# Changing a nanobody against nucleoside 2-deoxyribosyltransferase

Target, nucleoside 2-deoxyribosyltransferase: MMKFFVSGKVGVEGDVRAAMKALRAAGHEITFDWTTIDHLRPYDENAAASREAAVKESRGVKDADVLIVLSHDRGVGMYVELGIAIGSGVPVRVVTNVESRTMFFHHPLVKKVDSLEEILKEFEK

Starting nanobody, numbered sequentially along the chain: EVQLVESGGGTVQPGGSLRLSCEVSGTSLGIIRGGWDRQAPGKQRELVATIYAGGSTNYADSVKGRFAISRDKDKNTVYLEMNNLKPEDTAVYYCDVKVVNLITGRYYNSWGQGTQVTVSS

Predicted starting complex, target first:
């Protein structure tokens, strides 16, 4: 059993929830399901809720065994999560076929993979 | 490349305790997965315990509740605390790690030389 954080963007929560469902069916845990948080925009008008969400999400990434990046449209939050994972020594696996828009996709902890199944095979003993 | 320094083995009576250590030696390494395997005389090597980057752990059924794996990220060291030891725990214990070189991006699966644990009455 491992712990995962699944990153994505608002507007593609269905893909993120499907990945989390597959991970749970394989006997794994999700550190934090950000898709359960209500819309917080504008963030400055929802500062207390935004602070709570930011703490939970950053902790969820830091405490993961693997950060999975699953996004068709890579929002700003994903890049922050990527940085938290790298800084925390958490391996990152990018399940997408899009060009890297930051040099951090080439960090040694970060690898592009074809599928969620490939990730599960990598970490099995 | 990647070198492992294992320590903490020895001989104990049944019910005793030992703490194994495995220091992963090298510059700029990240431990992706730490673990311990063991091999008893005349038996196949078996997985004992695994710890992942986020602290998730996995144990063989034969050691659950008696053994505890942990790690120190700052020292790149993996530990195995073995309590309530039994004669059937007698084996050579091997540190078993998956690491990444944070400069080159190269991944390694490595085993230590092994440390003997003997539980005798």
């Amino acid at each position: 059993m491992m712990k995962f954080f699944v990153s994505g963007k608002v507007g593609v929560e269905g893909d993120v929830r499907a990945a989390m469902k597959a991970l749970r069916a394989a006997g794994h845990e999700i550190t934090f399901d950000w898709t359960t948080i209500d819309h917080l925009r504008p963030y400055d008008e929802n500062a207390a809720a935004s602070r709570e969400a930011a703490v939970k999400e950053s902790r969820g990434v830091k405490d993961a065994d693997v950060l999975i990046v699953l996004s068709h449209d890579r929002g700003v939050g994903m890049y922050v999560e990527l940085g938290i994972a790298i800084g925390s020594g958490v391996p990152v696996r990018v399940v997408t076929n899009v060009e890297s828009r930051t040099m951090f996709f080439h960090h040694p902890l970060v690898k592009k993979v074809d599928s969620l199944e490939e990730i599960l095979k990598e970490f099995e003993k | 490349e990647v070198q492992l320094v294992e320590s903490g083995g020895g001989t104990v009576q049944p019910g005793g305790s030992l703490r194994l250590s495995c220091e992963v030696s090298g510059t700029s390494l990240g431990i992706i997965r730490g673990g311990w395997d063991r091999q008893a005389p005349g038996k196949q090597r078996e997985l004992v315990a695994t710890i992942y980057a986020g602290g998730s752990t996995n144990y063989a059924d034969s050691v659950k509740g008696r053994f505890a794996i942990s790690r120190d990220k700052d020292k790149n060291t993996v530990y195995l605390e073995m309590n309530n030891l039994k004669p059937e725990d007698t084996a050579v214990y091997y540190c078993d790690v998956k690491v990444v070189n944070l400069i080159t991006g190269r991944y390694y699966n490595s085993w230590g030389q092994g440390t003997q644990v003997t539980v005798s009455s």

All structures and binding effects described here were computed, and none was measured.

## Round 1: R33D

Arg33 in the nanobody's CDR1 lay against target Lys125, bringing two positive charges together. The predicted effect of aspartate was strongly negative, and the complex could not be modelled with confidence. Reversing the charge might seem an obvious remedy, but the short side chain probably sacrificed useful packing.

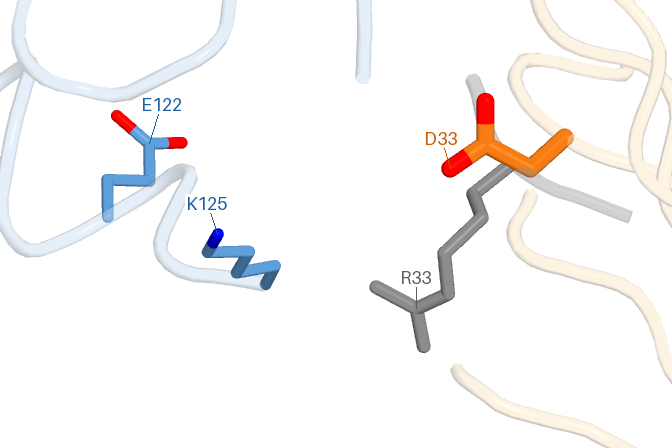
R33D near target Glu122 and Lys125, with the old side chain in gray, the new one in orange and target residues in blue. In every panel, a dashed line is a polar contact in that particular model; the text follows the consensus of the predictions, so the two can differ.

## Round 2: R33Y/L102K

Nanobody Arg33, beside target Lys125, became tyrosine, while CDR3 Leu102, which rested on target Leu109, became lysine. The pair was computed to be highly unfavorable and gave no reliable binding pose. Placing a charge against leucine may have been costly, but this round could not separate the two changes.

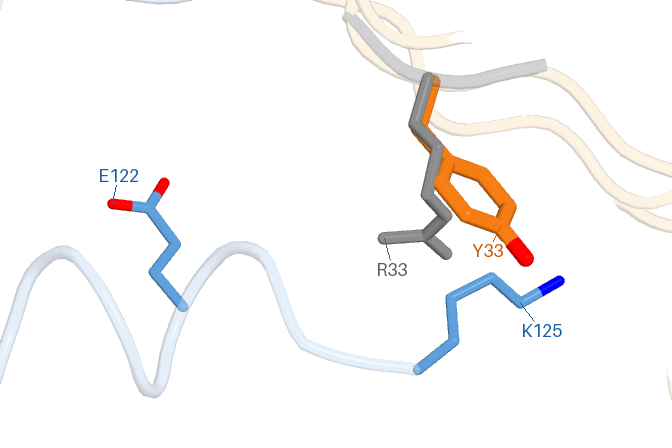
R33Y overlaid on the baseline pose, with target Glu122 and Lys125.

## Round 3: K98R

Lys98 in CDR3 formed a salt bridge with Glu122, on a target helix. Arginine made a better predicted binder, which became the baseline. The bridge survived, although Arg98 came close to the positive target Lys111 and nanobody Thr50 lost contact with target Lys125. Arginine's broad guanidinium group may have engaged the glutamate more effectively.

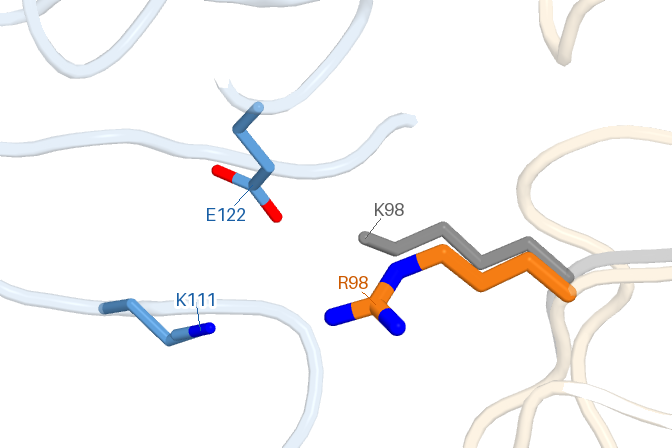
K98R with target Lys111 and Glu122.

## Round 4: Y52W

In the baseline, CDR2 Tyr52 sat against target Met2 and Asp65. With tryptophan the modelled interaction got weaker, and the change was dropped.

The larger ring added contacts with target Phe123 and Lys125. However, nanobody Ile32 lost its contact with Phe123, and nanobody Asp96 lost its salt bridge to Lys125, which also moved away from nanobody Arg33. Tryptophan seemed to win its contacts at its neighbors' expense.

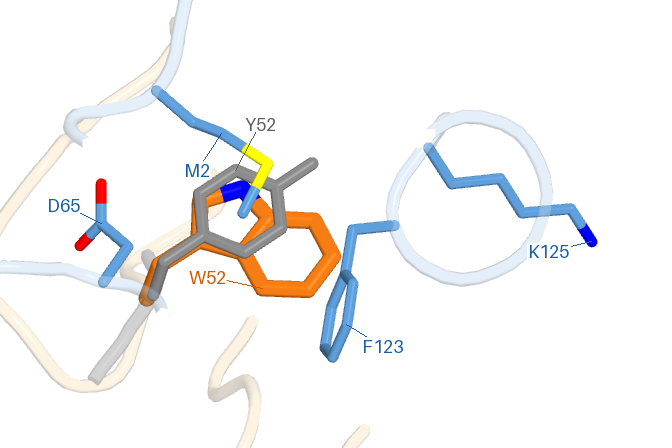
Y52W with target Met2, Asp65, Phe123 and Lys125.

## Round 5: I32V/S56R

CDR1 Ile32 nestled against target Pro91 and Phe123, and CDR2 Ser56 hydrogen-bonded to target Asp65 through both backbone and side chain. Valine and arginine together were predicted to be severely deleterious, leaving the binding mode uncertain. Either thinner hydrophobic packing or the loss of serine's short-range hydrogen bond could have been responsible.

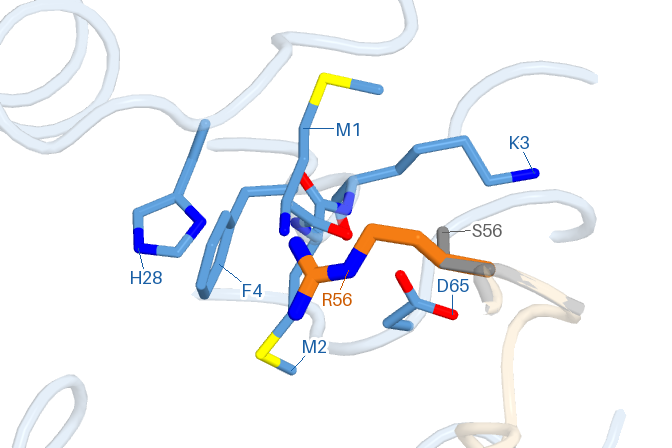
S56R overlaid on the baseline pose, with target residues including Met2, Lys3 and Asp65.

## Round 6: G35W

Gly35 in CDR1 had no consistent contact with the target. Tryptophan there produced a much poorer predicted binder with no dependable pose. The contacts offered no explanation, though so large a ring may have crowded the nanobody's own residues.

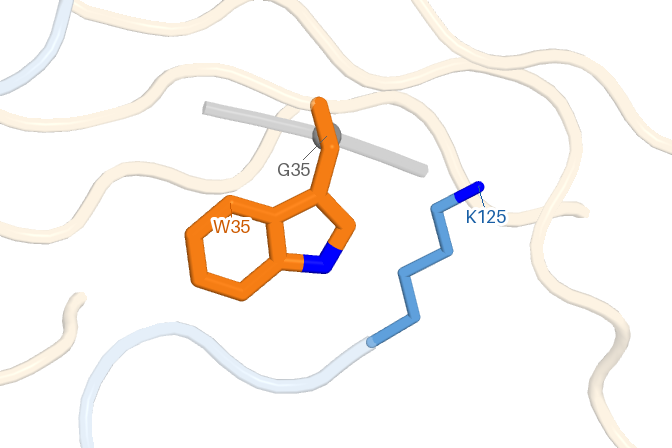
G35W with target Lys125.

## Round 7: S56M

This round changed only nanobody Ser56, the hydrogen-bonding partner of target Asp65. The modelled interaction became far weaker, and the nanobody's placement was uncertain. Methionine and the earlier arginine are both long and lack a hydroxyl, suggesting that this site needed a small hydrogen-bond donor.

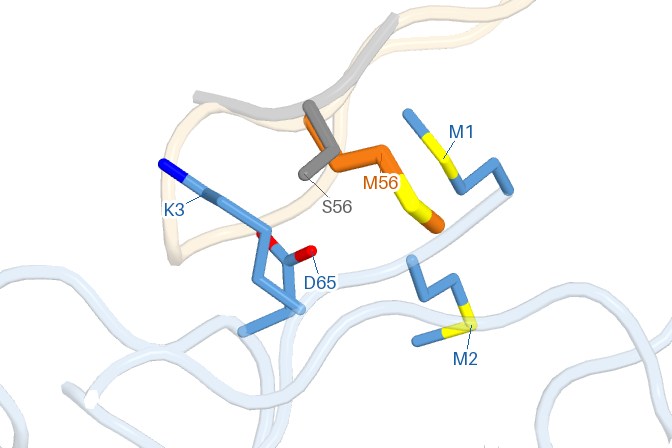
S56M overlaid on the baseline pose, with target Met1, Met2, Lys3 and Asp65.

## Round 8: R33Y

Nanobody Arg33, still next to target Lys125, was now replaced by tyrosine alone. The change was predicted to be beneficial and joined K98R in the baseline.

Tyr33 packed against both Phe123 and Lys125 of the target. Nanobody Thr50 regained its contact with Lys125, and nanobody Arg98 added packing against target Glu122. The ring probably removed repulsion while supplying a surface that aspartate could not. This cast suspicion on L102K in round 2, although that round had also lacked K98R.

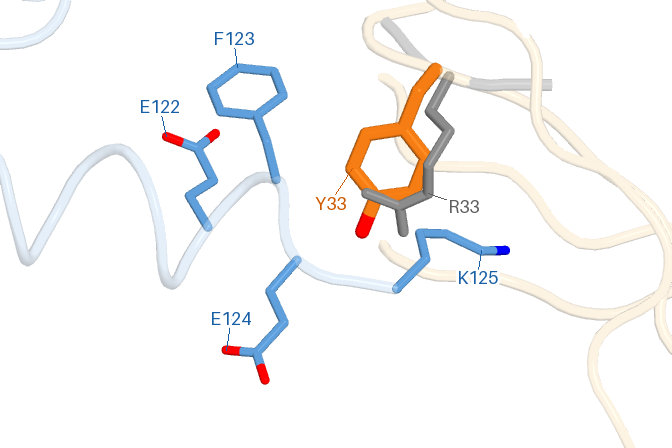
R33Y with target Glu122, Phe123, Glu124 and Lys125.

## Round 9: Y52F

Nanobody Tyr52 now touched target Met2, Asp65 and Phe123, and hydrogen-bonded to the Phe123 backbone. Removing its hydroxyl was computed to be favorable, and the change was carried forward.

Phe52 gave up the hydrogen bond but kept the packing and extended it to target Lys125, whose backbone gained a hydrogen bond from nanobody Asn58. A compact ring apparently fitted better than either tyrosine or tryptophan.

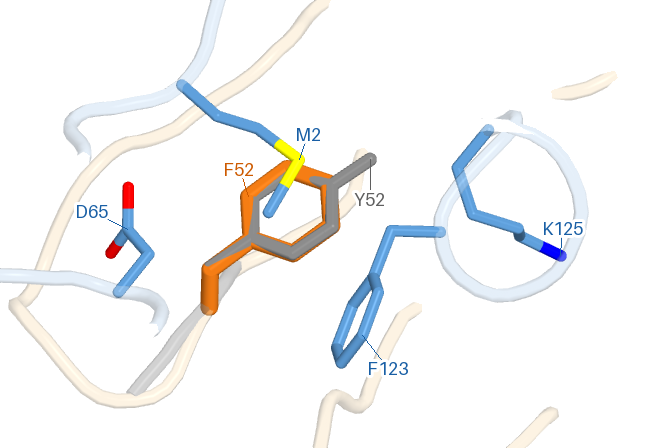
Y52F with target Met2, Asp65, Phe123 and Lys125.

## Round 10: N58Y

CDR2 Asn58 had just formed that hydrogen bond to the backbone of target Lys125. Tyrosine had a large negative predicted effect, and no convincing pose emerged. The bulky ring may have been unable to fit where the small amide had reached the backbone.

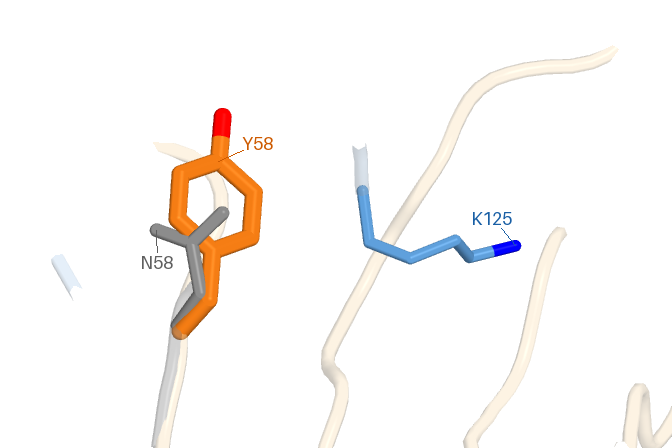
N58Y overlaid on the baseline pose, with target Lys125.

## Round 11: Y33V/G105N

Nanobody Tyr33 lay against target Phe123 and Lys125, while CDR3 Gly105 only grazed target Pro108. Substituting valine and asparagine gave a far poorer predicted binder, without a trustworthy pose. Losing the aromatic surface was a plausible cause, but replacing glycine could also have strained the loop.

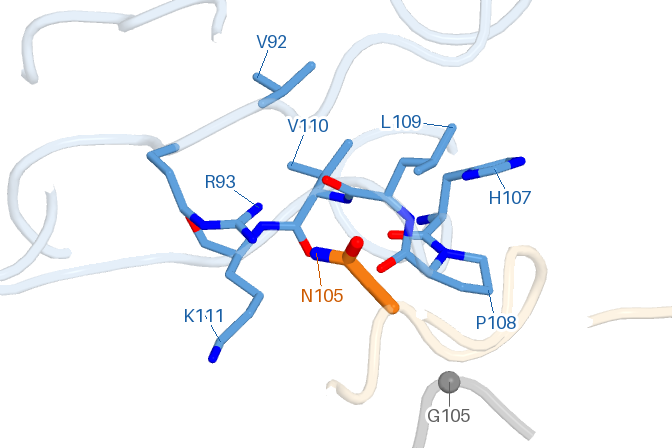
G105N overlaid on the baseline pose, with target residues including Arg93, Pro108 and Leu109.

## Round 12: G30V/N101D

CDR1 Gly30 made no lasting target contact, and CDR3 Asn101 merely brushed target Pro108. With valine and aspartate the modelled interaction got stronger, so both entered the baseline.

Val30 lightly touched target Leu109, and Asp101 remained marginally in contact with Pro108. These faint contacts did not explain the gain, and neither change could be credited alone.

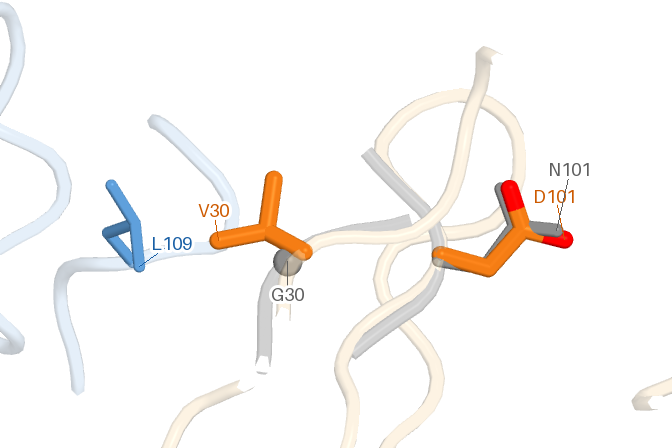
G30V and N101D with target Leu109.

## Round 13: Y33I/F52R

Nanobody Tyr33 and Phe52 both packed against target Phe123 and Lys125, with Phe52 also covering target Met2 and Asp65. Isoleucine and arginine in their places were computed to be very unfavorable.

Ile33 retained only Phe123. Arg52 kept Met2 and Asp65 and hydrogen-bonded to the Phe123 backbone, but neither new residue packed against Lys125. Losing both rings probably weakened this patch, though each change's share was unknown.

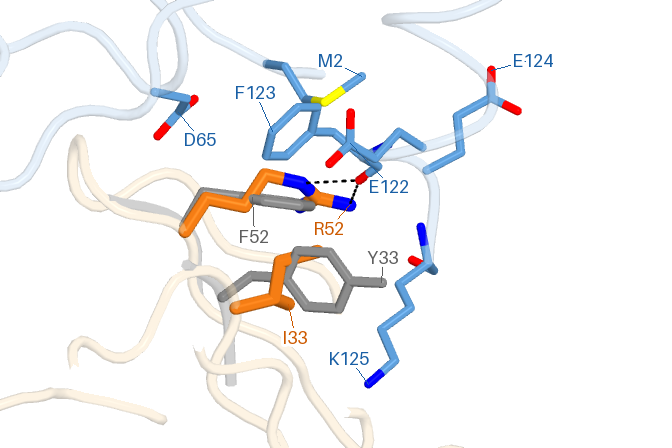
Y33I and F52R with target residues including Met2, Asp65, Phe123 and Lys125.

## Round 14: R98H

Nanobody Arg98, near target Lys111, packed against target Glu122 and formed a salt bridge with it. Histidine was predicted to be strongly deleterious.

His98 held no stable target contact. Nanobody Phe52 also lost target Lys125, while nanobody Val100 gained target Leu109. Shorter and mostly uncharged, histidine presumably could not sustain the bridge that lysine and arginine had made.

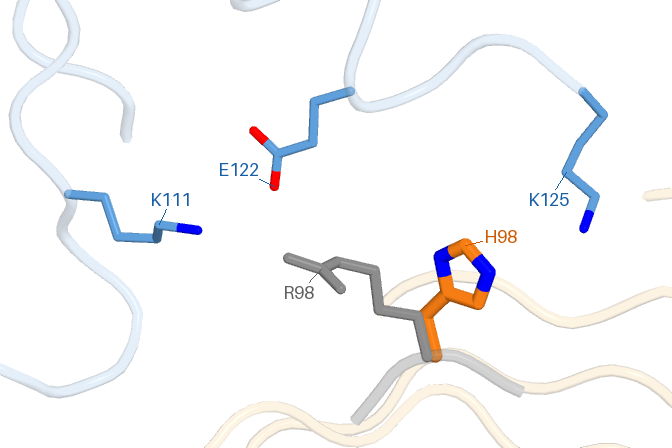
R98H with target Lys111, Glu122 and Lys125.

## Round 15: G54W

The backbone of CDR2 Gly54 hydrogen-bonded to target Lys3 and Asp65 and to the backbone of target Ala64. Tryptophan made the modelled interaction much weaker, with the pose left in doubt. Such a close backbone approach probably left no room for a large side chain.

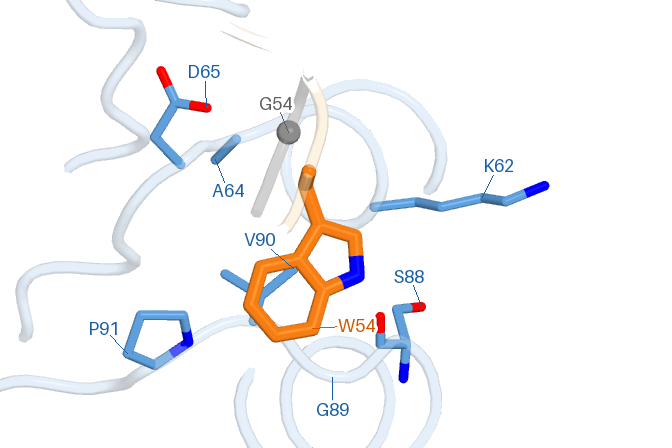
G54W overlaid on the baseline pose, with target residues including Ala64, Asp65 and Pro91.

## The resulting design

The best design came from round 12 and carried G30V/R33Y/Y52F/K98R/N101D. It was a far better predicted binder than the starting nanobody, with a confidently modelled interface.

Final sequence: EVQLVESGGGTVQPGGSLRLSCEVSGTSLVIIYGGWDRQAPGKQRELVATIFAGGSTNYADSVKGRFAISRDKDKNTVYLEMNNLKPEDTAVYYCDVRVVDLITGRYYNSWGQGTQVTVSS

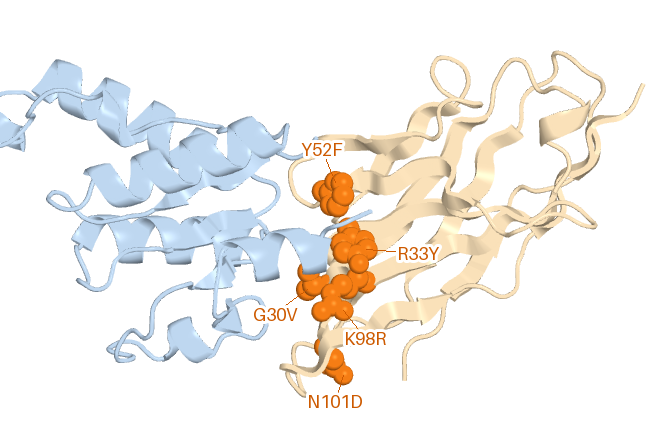
The final complex, with the target in pale blue, the nanobody in pale orange and changed side chains as orange spheres.

## What the predictions favored for this target

Around target Phe123 and Lys125, the predictions favored aromatic packing from nanobody Tyr33 and Phe52, supported by Ile32 and the Asp96 salt bridge. Target Glu122 was best served by a long, positive side chain at nanobody position 98, preferably arginine. Around target Asp65, the favored arrangement was a close-fitting CDR2 backbone with Gly54, Gly55 and the Ser56 hydroxyl. Nanobody Val100, Leu102 and Tyr107 contacted target Pro108, although none was tested alone.

The predictions argued against bulky replacements at nanobody positions 35, 54, 56 and 58, and against aspartate at 33, tryptophan at 52 and histidine at 98. Val30 and Asp101 were supported only as a pair.